# Side-chain replacements in a minibinder against a sigma24 family protein

The target was the DNA-directed RNA polymerase specialized sigma24 family protein of *Leucobacter aridicollis*.

Target sequence: MVLVPRAADGDEDALRALIVQHAPTMRALARRLMATDCEVDRVVRQAFMIVLTSLDGGEDDARGLKMKLLQHTCRESLARNSYLDVLKRREDGYRYNECS

Starting binder sequence: DDERERRFFARIEEKIPKLKDKADRRFFRRIARFAYEIANEDDDEDGLTVEEKKAVLKALVDTAEEREAGDERSPAFSELLADLYEFFIRILR

A model of the two together, with the target as the first chain:
Amino acid sequence: MVLVPRAADGDEDALRALIVQHAPTMRALARRLMATDCEVDRVVRQAFMIVLTSLDGGEDDARGLKMKLLQHTCRESLARNSYLDVLKRREDGYRYNECS
Amino acid sequence: DDERERRFFARIEEKIPKLKDKADRRFFRRIARFAYEIANEDDDEDGLTVEEKKAVLKALVDTAEEREAGDERSPAFSELLADLYEFFIRILR
């Protein structure tokens, strides 16, 4: 019995189990990429939302799902850093001294 | 092995200051550091498998490509992206 086909069918216990199974690895990955530790759970949540809402039971298996989760963890981390850089630029616009 | 990777990162570090945008410099420093860490991790029980490392590194390269396409191209940015591709290809061996 595999979790991915069940989760693709909307089984909430299967979705929860996938989150419990993969979140520690995804957090560890995000911690290495994120500019701040307080954003790690946000990017991990976003990666789960993107991947789990697009599951296809006929195409994704457990191995492919893990790779997608890791890839999106990286993408969401880098995207969040870029967004935070935009916010820092706006704050620096109110400051005399540049941080560079 | 370690010596080749050290020279590769020294080459990247020489090029990062040529990026004019401060955010681009931060972006590449994080990616380069992260790629070095992933490539040098043991694949023991807590580490990523080789295929998982490849997937992660592909995501970094793809993100850098999207970033380059979204902004005006910088010759230094393109050179750094090419260096990351070369590093990624070596890991695939």
């Amino acid at each position: 019995m595999v979790l991915v086909p069940r989760a693709a069918d909307g089984d909430e216990d299967a979705l929860r189990a996938l989150i419990v199974q993969h979140a520690p690895t995804m957090r560890a990955l995000a911690r290495r990429l994120m500019a701040t530790d307080c954003e790690v759970d946000r990017v991990v949540r976003q990666a789960f939302m993107i991947v789990l809402t697009s599951l296809d039971g006929g195409e994704d298996d457990a191995r492919g799902l893990k790779m997608k989760l890791l890839q999106h963890t990286c993408r969401e981390s880098l995207a969040r850093n870029s967004y935070l850089d935009v916010l820092k630029r706006r704050e620096d616009g109110y400051r005399y001294n540049e941080c560079s | 092995d370690d010596e080749r990777e050290r020279r590769f990162f020294a080459r990247i570090e020489e090029k990062i200051p040529k990026l004019k945008d401060k955010a681009d410099r931060r972006f590449f420093r994080r990616i380069a550091r992260f790629a070095y860490e992933i490539a040098n991790e043991d694949d023991d029980e807590d580490g990523l498998t080789v295929e998982e490392k490849k997937a992660v590194l592909k995501a970094l390269v793809d993100t850098a490509e999207e970033r380059e396409a979204g902004d005006e191209r910088s010759p230094a940015f393109s050179e750094l992206l090419a260096d990351l591709y070369e590093f990624f290809i070596r890991i695939l061996r």

All structures and binding effects described here came from computation, not measurement.

## E51->M, A55->P and V56->I

E51->M, A55->P and V56->I gave a far worse predicted binder than the starting sequence, which remained the template, the best design so far. M51 lost the salt bridge to target R63, although I56 reached beyond target C74 to L29 and L70. P55 gave up a backbone hydrogen bond to target Q71, and proline may also have strained the binder's third helix.

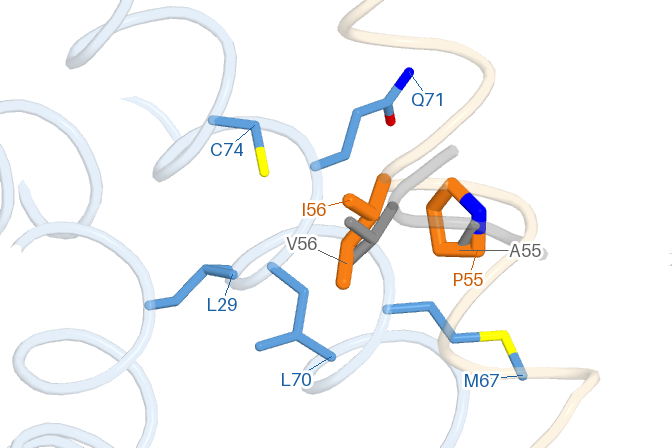
V56->I and A55->P near target L29, M67, L70, Q71 and C74, with old side chains gray, new ones orange and target residues blue. Here and below, any dashes link polar atoms that lie close in one sampled model; the text counts only contacts that most of the models share.

## F27->W and E45->F

With F27->W and E45->F, predicted binding improved relative to the template, and both were carried forward. W27 traded target L78 for L33 and N81. In a binder loop, E45 had lacked a steady partner, whereas F45 lay against target A28, L29 and R32. Covering this partly nonpolar patch plausibly helped, though neither replacement was tested alone.

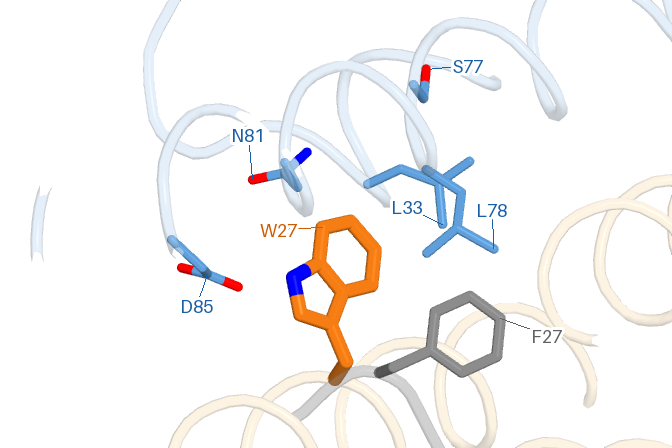
F27->W beside target L33, S77, L78, N81 and D85.

## D43->S, D44->E and F88->L

After D43->S, D44->E and F88->L, the binder was expected to bind more loosely than the template. E44 preserved the contact with target A28 and the salt bridge to R32, while positions 43 and 88 had no steady partner before or after. Binder R30 lost a hydrogen bond to the target L33 backbone, but contacts at the replaced sites did not explain the decline.

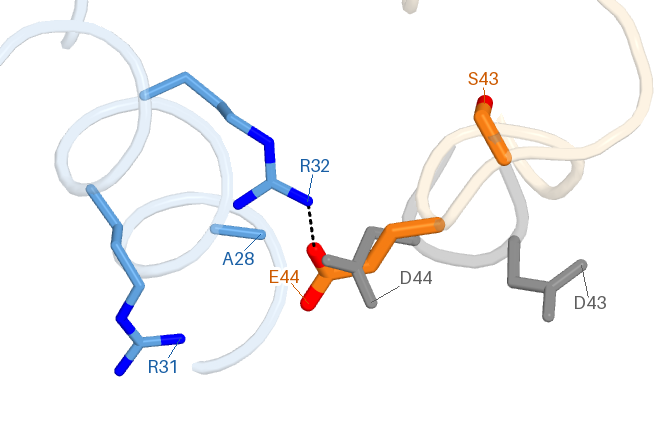
D44->E and D43->S with target A28, R31 and R32.

## A23->G, E51->D and A55->V

Incorporating A23->G, E51->D and A55->V reduced predicted affinity. G23 lost the contact with target D85, and glycine may have destabilized the binder's second helix. The shorter D51 still paired with target R63 but no longer reached M67, while V55 met target M67 and Q71 as alanine had.

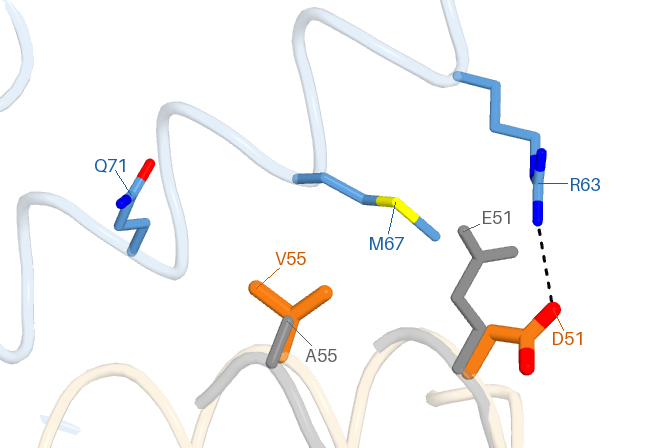
A55->V and E51->D beside target R63, M67 and Q71.

## D21->T and E51->Q

For D21->T with E51->Q, the computed binding outlook was negative. T21 gave up a salt bridge to target R89, and Q51 stayed against target M67 but lost its bridge to R63. Removing acidic groups opposite these arginines probably weakened the electrostatic fit, though the two need not have mattered equally.

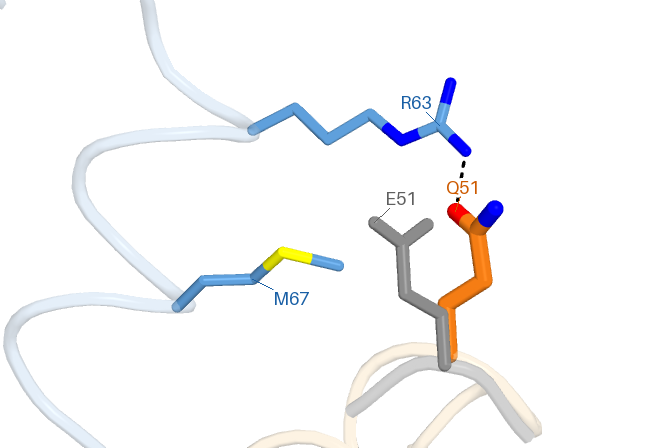
E51->Q with target R63 and M67.

## W27->S, I31->V and V56->I

The modeled complex suggested that W27->S, I31->V and V56->I tightened binding, and this design became the template. S27 left target L33 and N81 and only grazed L78, while V31 brushed target L33 as before. I56 kept valine's target neighbors, L29, L70 and C74, and binder L60 gained contact with target L33. Isoleucine may have filled this hydrophobic site more fully, but its contribution was not isolated.

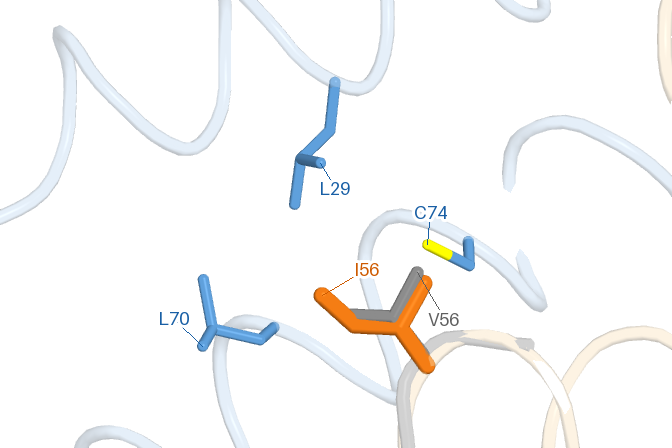
V56->I among target L29, L70 and C74.

## V31->A and E52->D

V31->A and E52->D made a much poorer predicted binder than the template. A31 lost the faint contact with target L33. D52 kept the salt bridge to target K66 and added one to R63, but lost contact with M67, and binder A55 parted from target Q71. The extra charge pair apparently could not compensate for the lost packing.

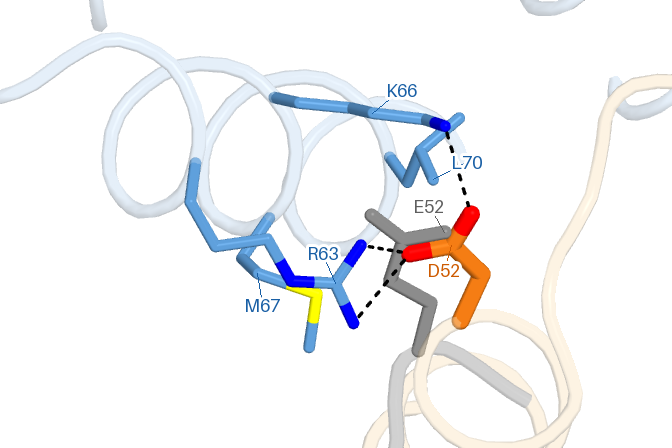
E52->D near target R63, K66, M67 and L70.

## R30->M and E52->K

With R30->M and E52->K, predicted binding deteriorated sharply. The binder could not be placed reliably, so its new contacts were unknown. In the template, R30 had rested against target L33 and A35, and E52 had paired with target K66. Reversing that charge would be expected to turn attraction into repulsion, although losing the arginine may also have mattered.

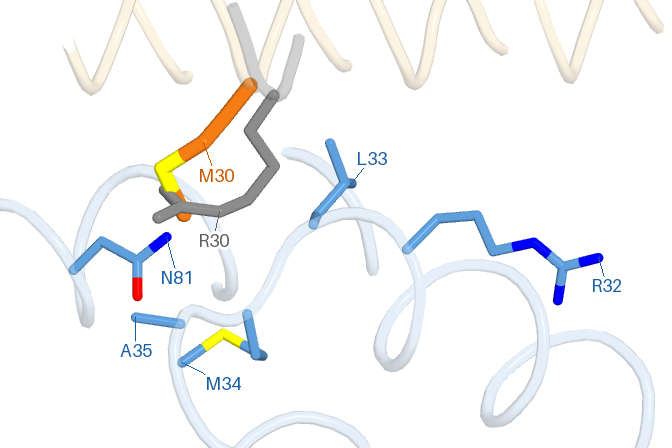
R30->M overlaid on the template's pose, with target R32, L33, M34, A35 and N81.

## D21->S, D44->E and K58->R

After D21->S, D44->E and K58->R, the binder was predicted to bind about as before, and the template was retained. S21 lost the salt bridge to target R89, while the longer E44 paired with target R31 as well as R32. Position 58 made no steady contact in either form. The gain and loss may have canceled, or both may have been minor.

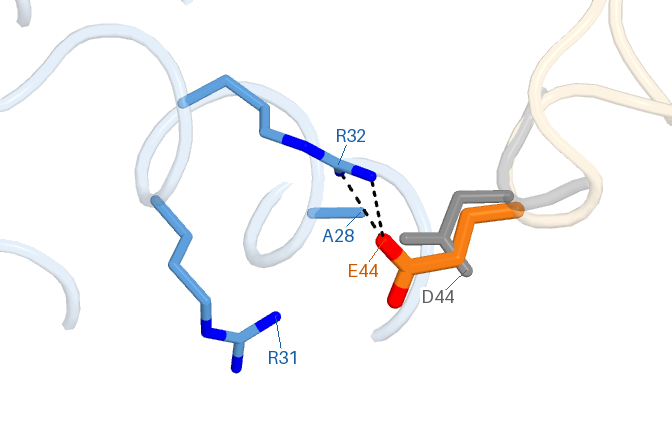
D44->E beside target A28, R31 and R32.

## F34->K and A59->W

Incorporating F34->K and A59->W greatly reduced predicted affinity. F34 had covered target L29, R32 and L33, whereas K34 met only L33. W59 spread from target Q71 onto M67, L70 and C74, and the binder shifted on the target. Either a positive charge beside target leucines and an arginine, or a bulky ring where alanine had fitted, could have displaced it.

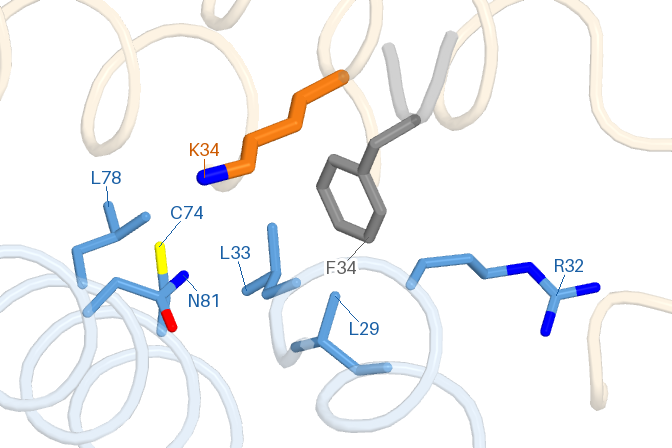
F34->K with target L29, R32, L33, C74, L78 and N81.

## F34->Y and R73->K

The modeled binding outlook for F34->Y with R73->K was strongly negative. The binder moved, and Y34 left target L29 and R32 to lie against L33 and L78 and hydrogen-bond to N81. K73 escaped the arginine's close approach to like-charged target R89. Since that change seemed benign, the likelier cause was a tyrosine hydroxyl ill suited to phenylalanine's nonpolar site.

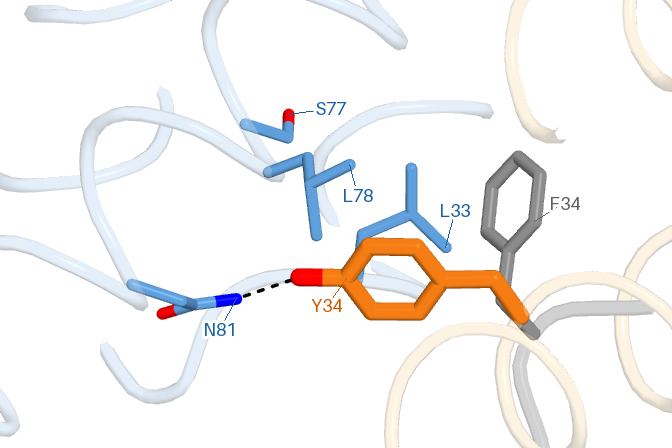
F34->Y near target L33, S77, L78 and N81, with the old binder overlaid on the new pose.

## I38->R and D44->F

Modeling suggested that I38->R and D44->F greatly loosened binding relative to the template. No dependable bound arrangement emerged. I38 had lightly touched target L29, and D44 had formed a salt bridge with target R32. Adding a positive charge while removing a negative one near that arginine probably spoiled the charge complementarity.

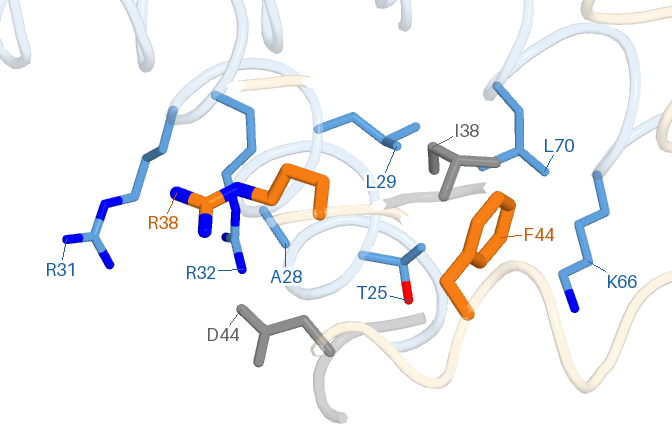
D44->F and I38->R overlaid on the template's pose, with target residues including A28, L29, R31 and R32.

## V31->A and E37->L

V31->A and E37->L yielded a worse predicted binder. A31 again lost its light contact with target L33. L37 could lie against target R32 but could not reproduce glutamate's salt bridge. The missing charge pair, poorer packing around position 31, or both may have been responsible.

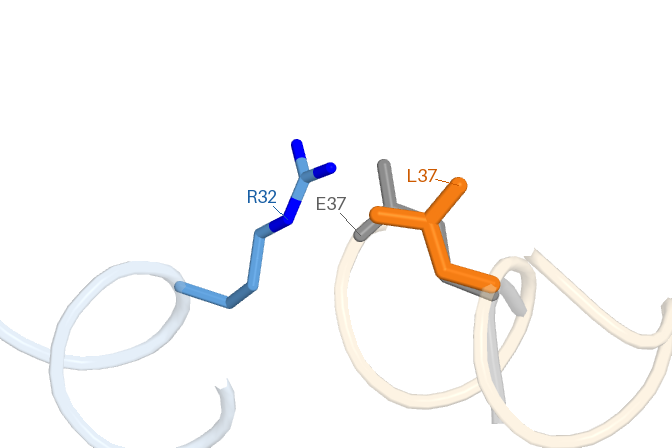
E37->L beside target R32.

## R30->Y and E51->N

With R30->Y and E51->N, computed binding fell far below that of the template. The binder was repositioned, with Y30 against target Y83 and L87 instead of L33 and A35, and N51 scarcely reaching target M67. The salt bridge from binder D21 to target R89 also disappeared. The aromatic ring may have favored another patch at the expense of the wider interface.

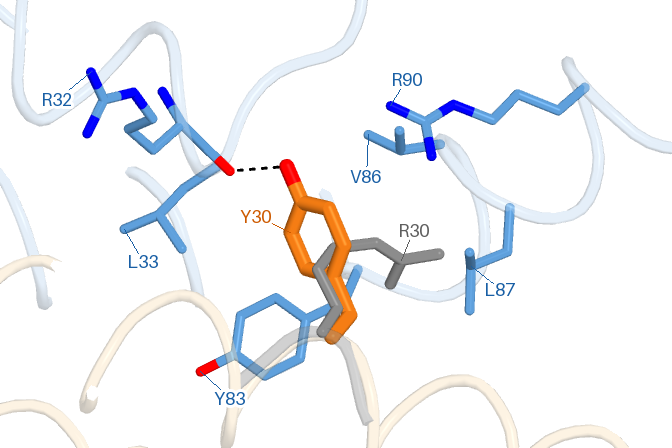
R30->Y with target R32, L33, Y83, V86, L87 and R90, the old binder overlaid on the new pose.

## F45->L and R73->P

After F45->L and R73->P, the binder was predicted to hold the target more loosely. L45 kept the ring's target partners, A28, L29 and R32. P73 removed the like-charge approach to target R89, but binder R26 now neared that residue and binder D21 lost its bridge to it. Leucine's smaller surface or a loop constrained by proline could have accounted for the loss.

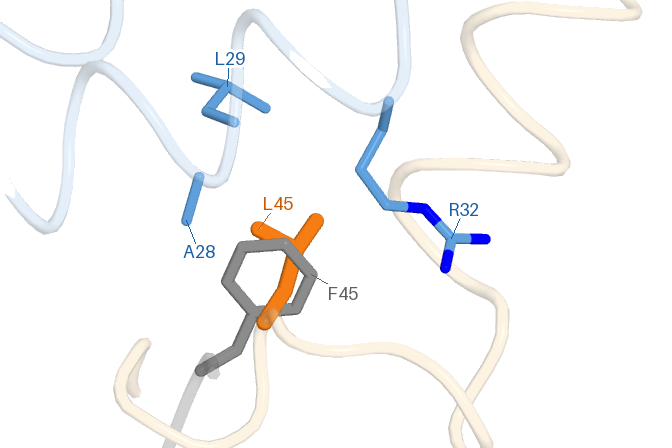
F45->L against target A28, L29 and R32.

## R30->W and F34->L

Incorporating R30->W and F34->L lowered predicted affinity steeply. W30 kept target L33 but exchanged A35 for L78, Y83, V86 and L87. In the shifted complex, L34 retained only target R32, losing L29 and L33. As with tyrosine, a ring at position 30 seemed to draw the binder toward target Y83.

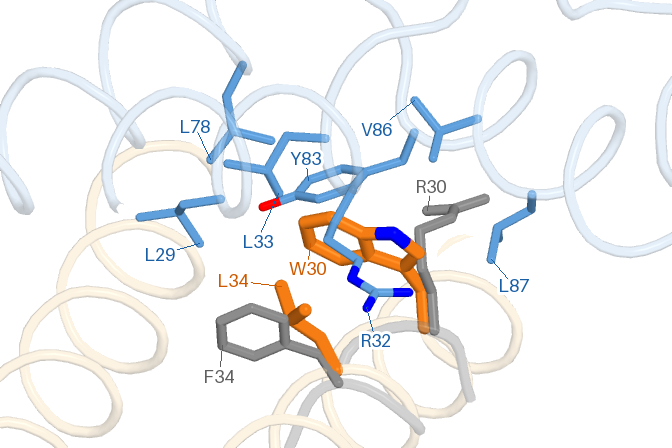
R30->W and F34->L near target L29, R32, L33, L78, Y83, V86 and L87, with the old binder overlaid on the new pose.

## F34->L and D42->E

For F34->L with D42->E, the predicted binding outlook was roughly neutral, and the template stood. L34 now preserved the contacts with target L29, R32 and L33, while E42 lost a salt bridge to target R32. Leucine therefore appeared tolerable at position 34, which implicated R30->W in the preceding design's decline.

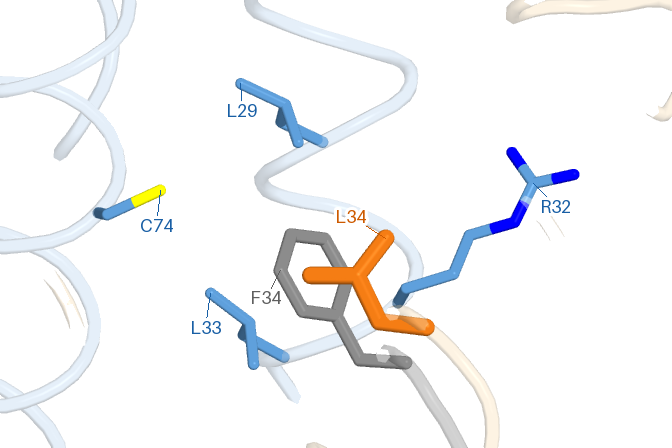
F34->L among target L29, R32, L33 and C74.

## L48->I and T63->S

The modeled complex indicated that L48->I and T63->S tightened binding relative to the template, and both were kept. I48 met target T25 instead of L70. S63 stayed against target R75 and L78 and added a hydrogen bond to the R75 backbone. Binder R67, E72 and R73 gained contacts with target A79, V86 and S82, respectively. The smaller serine may have let this region settle closer, though the two replacements were not separated.

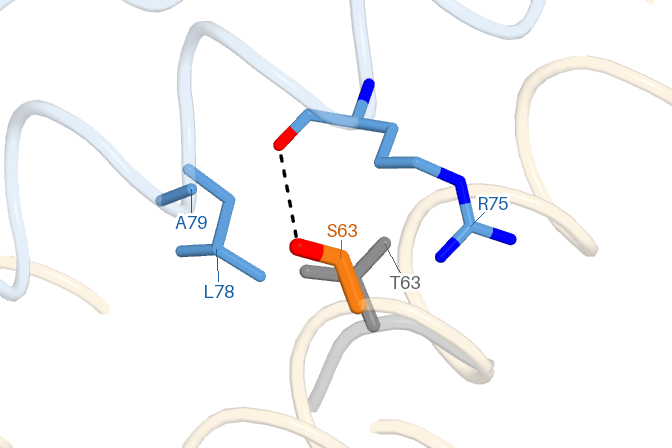
T63->S beside target R75, L78 and A79.

## The resulting binder

The best design overall carried F27->S (by way of tryptophan), I31->V, E45->F, L48->I, V56->I and T63->S. It was predicted to bind far better than the starting sequence, with a confidently modeled interface.

Final sequence: DDERERRFFARIEEKIPKLKDKADRRSFRRVARFAYEIANEDDDFDGITVEEKKAILKALVDSAEEREAGDERSPAFSELLADLYEFFIRILR

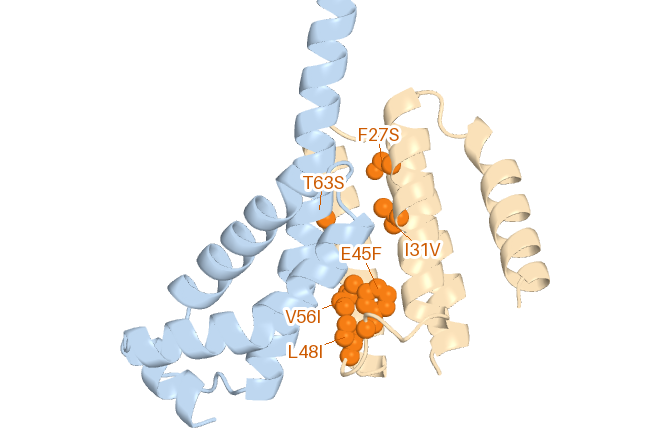
The whole final complex, with the target pale blue, the binder pale orange and side chains differing from the start as orange spheres.

## What the predictions favored

The predictions favored a hydrophobic center, with binder F34, F45, I56 and L60 together covering target L29, L33, L70, C74 and L78. Position 34 appeared to need a nonpolar side chain, either phenylalanine or leucine, whereas position 27 needed no ring. Small residues suited the third helix, with alanines at 55 and 59 facing target Q71 and serine at 63 bonding to the target backbone.

Around this center, the favored designs set acidic residues against the target's basic ones: binder E37 and D44 against target R32, E52 against target K66, and D62 and E66 against target R75. Every design that replaced binder R30, E51 or E52 fared worse, even when glutamate was only shortened to aspartate.

Because replacements always came in groups, each attribution remained an inference. Within that limit, the predictions favored keeping those three residues and avoiding aromatic rings at 30, alanine at 31, polar or charged groups at 34, bulk at 59, proline or glycine within the interface helices, and new positive charge near target R32 or K66.